Fitting a nanobody to a PadR family regulator

A tyrosine on one helix of this target offers a binder both an aromatic ring to pack against and a hydroxyl to hydrogen bond with. The target is a PadR family transcriptional regulator from Halobacteria, and the binder is a nanobody. All structures and binding outcomes here are computed; none comes from an experiment.

Target sequence: MATFTGFQRDQLMVIAGLDNPSGQALKEDLEKEYDSEINHGRLYPNLDTLVYSGFVEKGTIDRRTNSHQITEEGRSALTDHLEWEQQYF

Starting nanobody: QVQLQESGGGLVQAGGSLRLSCAASGSTFGLNTMGWYRQAPGKQRELLASITSSGRKYYADSVKDRFTISRDNAKNTVYLQINSLKPEDTAVYYCNSLRILHGLRFEQYWGQGTQVTVSS

Predicted starting complex, target first:
Amino acid sequence: MATFTGFQRDQLMVIAGLDNPSGQALKEDLEKEYDSEINHGRLYPNLDTLVYSGFVEKGTIDRRTNSHQITEEGRSALTDHLEWEQQYF
Amino acid sequence: QVQLQESGGGLVQAGGSLRLSCAASGSTFGLNTMGWYRQAPGKQRELLASITSSGRKYYADSVKDRFTISRDNAKNTVYLQINSLKPEDTAVYYCNSLRILHGLRFEQYWGQGTQVTVSS
């Protein structure tokens, strides 16, 4: 048994809150919160893991840019995790 | 526990096709996301395609026009049809099984791999 990382959870949460963001939009929003730079080598492999898991679906904004939409499965997993967190607040 | 066994690899001429199979043992195949990866010598393992338990598919851009993933839950088997093969497709191909648990927890299993060699 393993758990998706905190970085992957944060990616999933930002995707859920933005309207079908590009990878760049996701990166910028996370960098604002982290107050640090996130390189492509960290961002995209972790995002691909969310796509493989079925939590995120890739779409297309244009020929060079993909969109990222949280799936029903991703929203449910995140909601279950947030419910677990809420019992401590 | 899940055990995965790939088959269907081999030597094929460029332009040819192969159908890879991954047979799973275990009670939860229908609940799992199944994926195919490949790794050539000296390169990192790359995700090629996946199919969720609900049938949602993903393909890497490098292969989406040539590769097709499917699953047969009655046979606990996932397939990868690989067409229009090129020498650069030469690699060991791995099956992966991912079961999403509650919240952000999961279980993951890998097969032993099957060699695909494409000659010019």

Numbering runs sequentially along each chain, with no antibody scheme. That tyrosine is the target's Tyr52, and the nanobody surrounds it with Thr33, Leu47, Ser50, Asn96 and Leu98. In the binder's CDR2 loop, Arg56 and Tyr58 reach a target strand bearing Glu57 and Lys58. CDR3 lies along the target's first residues, Met1 to Phe4, and extends to a helix carrying Ala77, Asp80 and His81.

Each step mutates the incumbent, the best design so far, and is judged against it. Mutations always refer to the nanobody.

What does L98F+G103T+F106L do to the starting design? Result: the predicted effect is strongly negative, and the variant cannot be placed on the target with confidence. In the incumbent, Leu98 rests on the target's Tyr52 and Ser53, Gly103 skims the Asp80 helix, and Phe106 covers Ala2, Thr3 and Phe4. The mutations enlarge two of these CDR3 residues and shrink the third, and their effects cannot be separated.

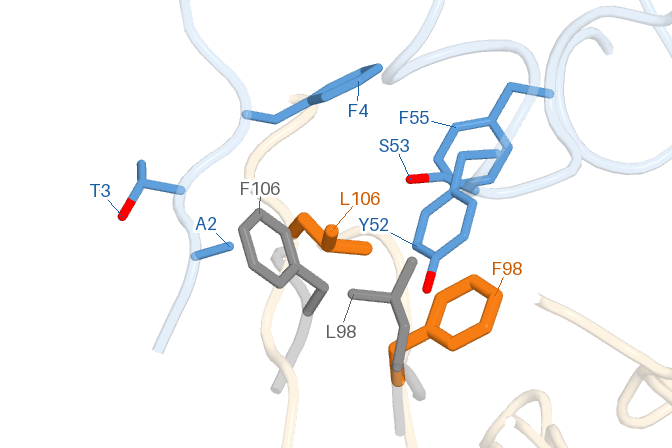
F106L and L98F near the target's Ala2, Phe4, Tyr52 and Ser53, with old side chains gray, new ones orange and target residues blue. Each close-up shows one of several predicted models, with close polar atoms joined by dashes; the text follows the consensus of the predictions, so the two can differ.

How does L98V+G103R fare? Result: predicted affinity is much lower, again with no reliable binding geometry. Valine shortens the side chain facing the target's Tyr52 and Ser53, while arginine puts a long, positive one where glycine only grazed Ala77, Asp80 and His81. Either could be responsible.

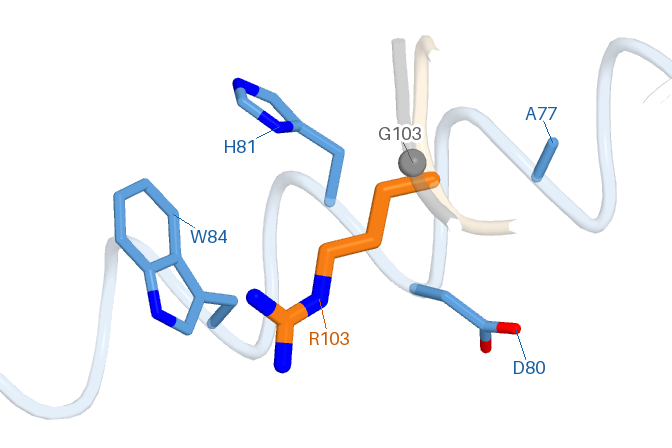
G103R beside the target's Ala77, Asp80, His81 and Trp84.

What about G103D alone? Result: it is predicted to be highly deleterious, and no convincing complex emerges. Aspartate brings a short, negatively charged side chain to a spot facing the target's Asp80. Repulsion between the two acids is a plausible cause, though with no dependable structure this is an inference.

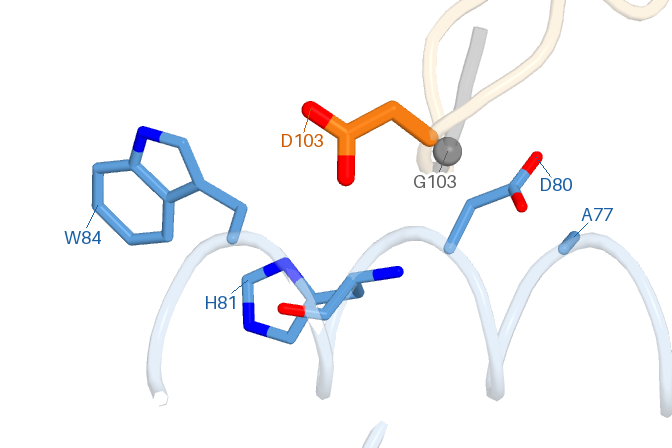
G103D with the target's Asp80 and its neighbors Ala77, His81 and Trp84.

What happens with T33P, in CDR1? Result: the predicted effect is positive, and this variant becomes the incumbent. Threonine touched the target's Tyr52, whereas proline touches both Tyr52 and Ser53. Proline's compact, nonpolar ring may suit the aromatic surface and stiffen the loop. Elsewhere, the binder's Tyr58 gains packing and a hydrogen bond with Asp48, and its Glu107 meets Met1, while Arg56 leaves Thr71 and loses its salt bridge to Glu73.

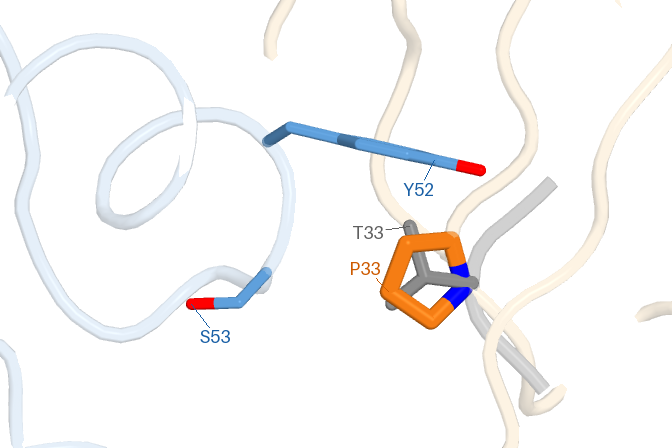
T33P next to the target's Tyr52 and Ser53.

What is the effect of L98V on its own? Result: predicted affinity falls far below the incumbent's. Leucine spans the target's Tyr52 and Ser53, but valine retains only Tyr52. Both are hydrophobic, so the trouble probably lies in shape: valine is a carbon shorter and branches right beside the backbone.

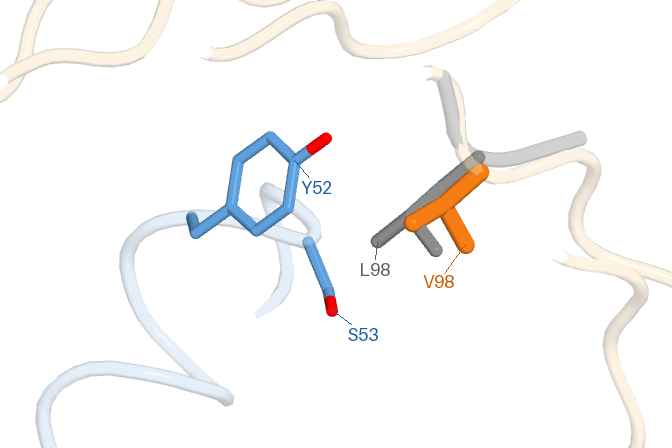
L98V facing the target's Tyr52 and Ser53.

Where does R56K+G103R lead? Result: the pair is predicted to be beneficial, and both mutations are carried forward. Arg56 lay against the target's Glu57 and hydrogen bonded to the backbone of Gly54; lysine instead forms a salt bridge with Glu57. Arg103 turns glycine's glancing approach into packing on Asp80, His81 and Trp84. A long, positive side chain plausibly suits this acidic, aromatic patch, although neither mutation is tested alone.

The binder's Tyr59 also gains a backbone hydrogen bond to the target's Lys58, while Pro33 loses Ser53 and Tyr58 loses Asp48. In hindsight, L98V looks the likelier liability in the earlier L98V+G103R.

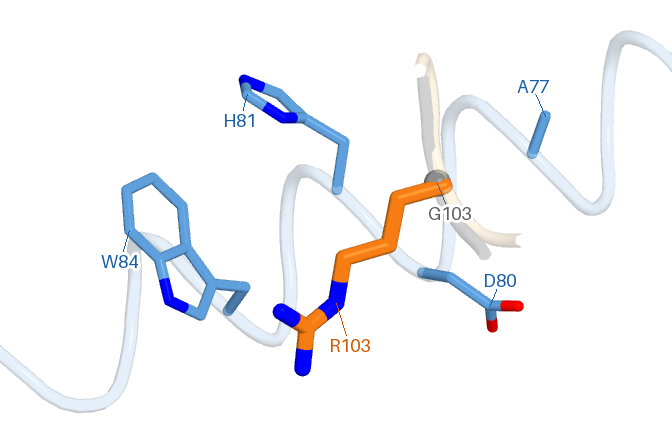
G103R alongside the target's Ala77, Asp80, His81 and Trp84.

How does the interface respond to I100W+F106M? Result: the combination is predicted to be about neutral, so the incumbent stays. Ile100 sat among the target's Phe4, Ser53 and Phe55; tryptophan keeps Phe55 and reaches Glu73 and Ala77. Met106 preserves the backbone hydrogen bond to Ala2 but moves its packing from Ala2, Thr3 and Phe4 to Ser53 and Phe55.

The binder's Leu104 loses its backbone bond to Phe4 and picks up Phe55, and Gln108 meets Ala2. Flexible methionine may fill space that tryptophan vacates, letting gains and losses cancel.

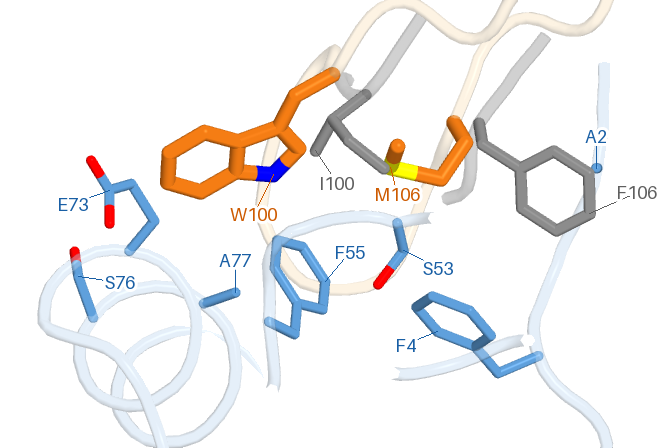
F106M and I100W among the target's Ala2, Phe4, Ser53, Phe55, Glu73 and Ala77.

What does L98V do now that Lys56 and Arg103 are present? Result: the predicted effect is strongly negative. The incumbent's leucine still bridges the target's Tyr52 and Ser53, while the valine variant has no trustworthy placement. The added contacts elsewhere apparently cannot make up for the shorter side chain.

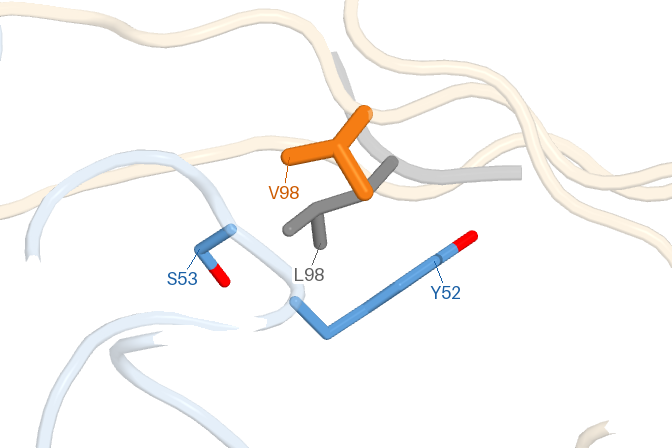
L98V at the target's Tyr52 and Ser53.

What comes of K56H+S97N? Result: predicted affinity drops sharply. Lysine's salt bridge to the target's Glu57 gives way to a faint touch from histidine, which is shorter and mostly uncharged at neutral pH. Position 97 only brushes Tyr52, as either serine or asparagine.

Pro33 regains Ser53 and the binder's Tyr58 regains Asp48, but Leu47 loses Asp48 and Tyr59 loses its bond to the target's Lys58. The missing salt bridge is the obvious suspect, though S97N could also disturb the base of CDR3.

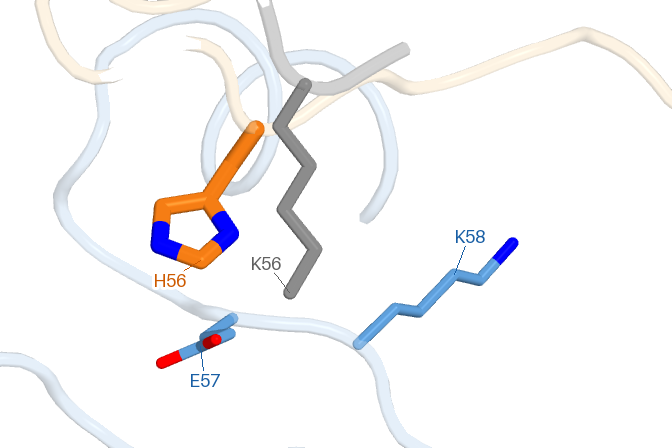
K56H near the target's Glu57 and Lys58.

How do things change with G35V+I100L+L101I? Result: the trio is predicted to be severely deleterious, leaving the binding geometry uncertain. In the incumbent, Gly35 hydrogen bonds through its backbone to the target's Tyr52, Ile100 packs against Phe4, Ser53 and Phe55, and Leu101 touches Met1. Valine might crowd the tyrosine, but the two swaps of branching pattern in CDR3 could matter too.

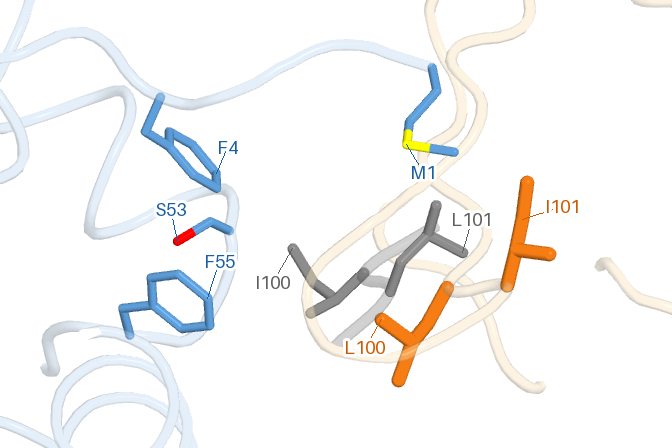
I100L and L101I, superimposed on the incumbent's pose, with the target's Met1, Phe4, Ser53 and Phe55.

What follows from I100Y? Result: predicted affinity is lower. Tyrosine keeps the target's Phe55 and adds Ala77, but gives up Phe4 and Ser53. A flat ring seems to fit this spot less well than a compact, branched side chain. Tryptophan lost the same contacts without a net cost, but it also reached Glu73 and came with Met106 to cover Ser53.

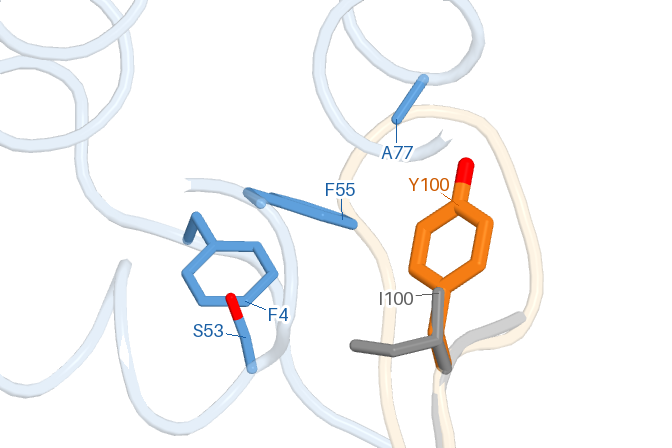
I100Y with the target's Phe4, Ser53, Phe55 and Ala77.

What about L104V? Result: the predicted effect is negative, and by a wide margin. Leu104 packs against the target's Arg9, Ala77 and His81 while its backbone pairs with that of Phe4. Valine keeps the pairing and Arg9, and even adds packing on Phe4 and a backbone hydrogen bond to Thr3, but it loses Ala77 and His81. Leucine's reach to that helix appears to be worth more than the new contacts.

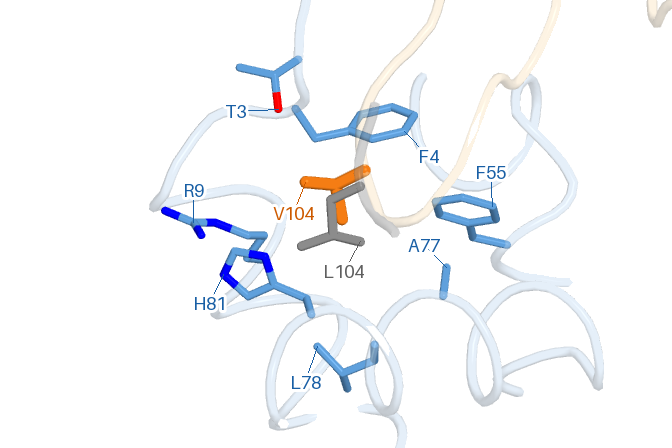
L104V amid the target's Thr3, Phe4, Arg9, Ala77 and His81.

How does F106L behave by itself? Result: it is predicted to be strongly deleterious. The backbone hydrogen bond to the target's Ala2 survives, but where phenylalanine covered Ala2, Thr3 and Phe4, leucine packs only on Phe4. The binder's Ile100 also loses Phe4, while Leu104 gains Phe55. The broad ring probably helps hold this stretch of target against CDR3, and leucine, unlike methionine earlier, finds no new surface in exchange.

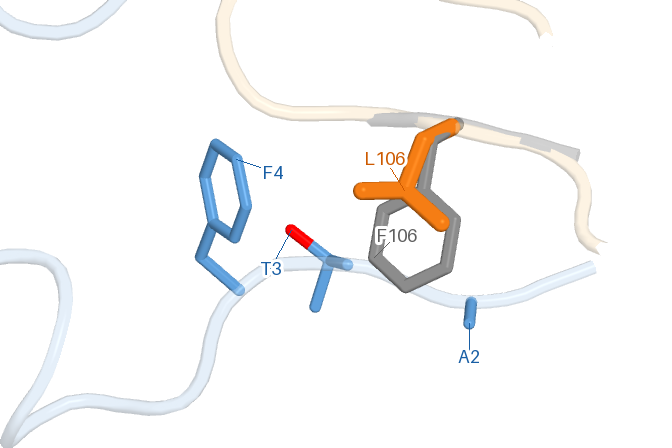
F106L against the target's Ala2, Thr3 and Phe4.

What is the outcome of M34Y+T52L+Y58N? Result: predicted affinity is higher, and all three mutations enter the incumbent. The binder's Tyr58 packed on the target's Val51 and Lys58. Asparagine keeps Val51 and hydrogen bonds to both Asp48 and Lys58, a natural role for an amide that can donate to an acid and accept from an amine. The binder's Tyr59 loses its backbone bond to that lysine.

Position 34 only grazes the target's Tyr52 before and after, and the binder's new Leu52 lightly touches Val51 and Tyr52, where threonine had no lasting contact. Asn58 offers the most visible explanation, but its share is not isolated.

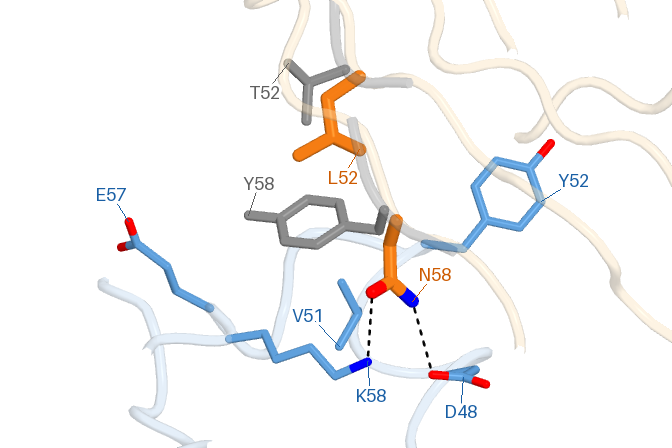
Y58N and T52L near the target's Asp48, Val51, Tyr52, Glu57 and Lys58.

What does L98V+I100F+Q108H bring? Result: the predicted effect is negative. Val98 holds the target's Tyr52 but loses Ser53, and Phe100 keeps only Phe55, dropping Phe4 and Ser53. The binder's Leu104 also loses its backbone bond to Phe4. Neither glutamine nor histidine at 108 engages the target consistently. The contacts do not explain why the setback is milder than with L98V alone in earlier designs.

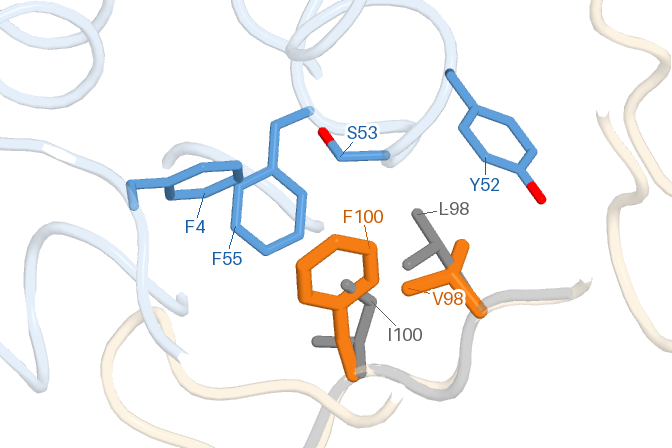
I100F and L98V beside the target's Phe4, Tyr52, Ser53 and Phe55.

And how does L98V alone affect this incumbent? Result: predicted affinity is far lower, and the complex cannot be modelled with confidence. Leucine again covers the target's Tyr52 and Ser53 in the incumbent, and the repeated losses with valine suggest that its extra reach matters across backgrounds.

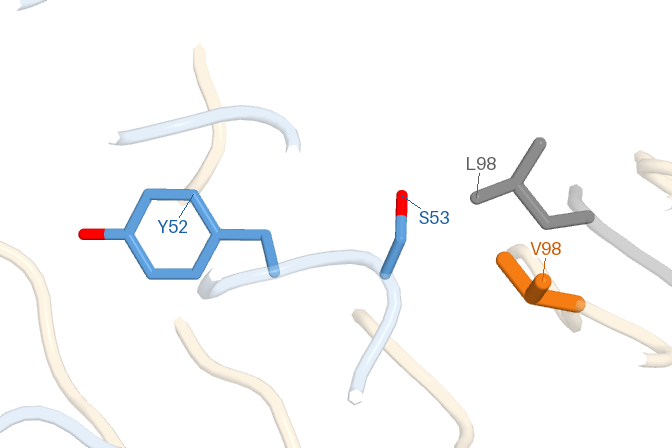
L98V shown with the target's Tyr52 and Ser53.

What happens with G35F+R105S+F106S? Result: these mutations are predicted to be highly deleterious, with no credible placement on the target. Phenylalanine adds bulk where Gly35's backbone bonds to the target's Tyr52. The small, polar serines replace Arg105, which lay on Met1, and Phe106, which covered Ala2 through Phe4. Crowding at one site and lost packing at the other are both plausible.

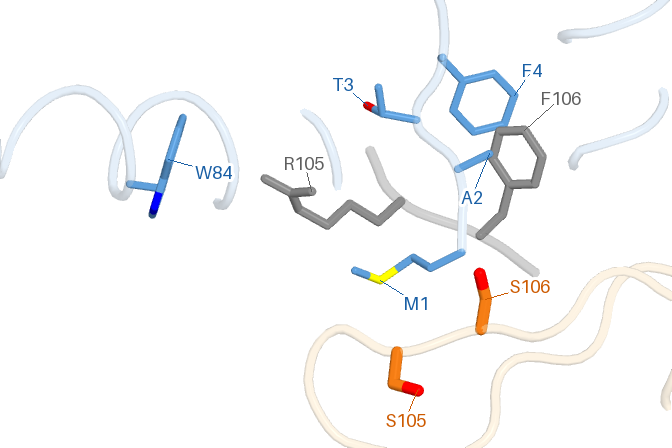
F106S and R105S, overlaid on the incumbent's pose, with the target's Met1, Ala2, Thr3 and Phe4.

The best design overall carries T33P+M34Y+T52L+R56K+Y58N+G103R. Its predicted affinity is much higher than the starting nanobody's, and its interface is modelled with confidence.

Final nanobody: QVQLQESGGGLVQAGGSLRLSCAASGSTFGLNPYGWYRQAPGKQRELLASILSSGKKNYADSVKDRFTISRDNAKNTVYLQINSLKPEDTAVYYCNSLRILHRLRFEQYWGQGTQVTVSS

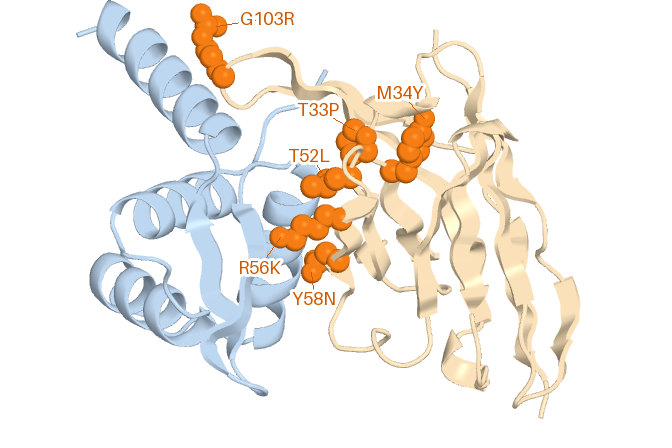
The whole final complex, with the target pale blue, the binder pale orange and side chains that differ from the start as orange spheres.

The predictions favor a close fit around the target's Tyr52. The binder's Pro33, Tyr37, Leu47, Ser50 and Leu98 pack against it, while Gly35 and Asn96 supply hydrogen bonds. Leucine at 98 also reaches Ser53, and every variant with valine there scores lower. Glycine is the cautious choice at 35, although larger residues appear only alongside other mutations.

In CDR3, the predictions favor hydrophobic side chains of particular shapes: isoleucine at 100 between the target's Phe4 and Phe55, leucine at 104 reaching Ala77 and His81, and phenylalanine at 106 across Ala2 to Phe4. The backbones of 104 and 106 pair with that same stretch of target. Shortening 104 to valine, swapping 106 to leucine or placing tyrosine at 100 is disfavored, and Trp100 with Met106 merely breaks even.

At the edges, the favored designs match the target's polar groups, with lysine at 56 for Glu57, asparagine at 58 between the target's Asp48 and Lys58, and arginine at 103 against Asp80, His81 and Trp84, each supported as part of a combination. The predictions argue for keeping a positive charge opposite Glu57 and for avoiding aspartate opposite Asp80.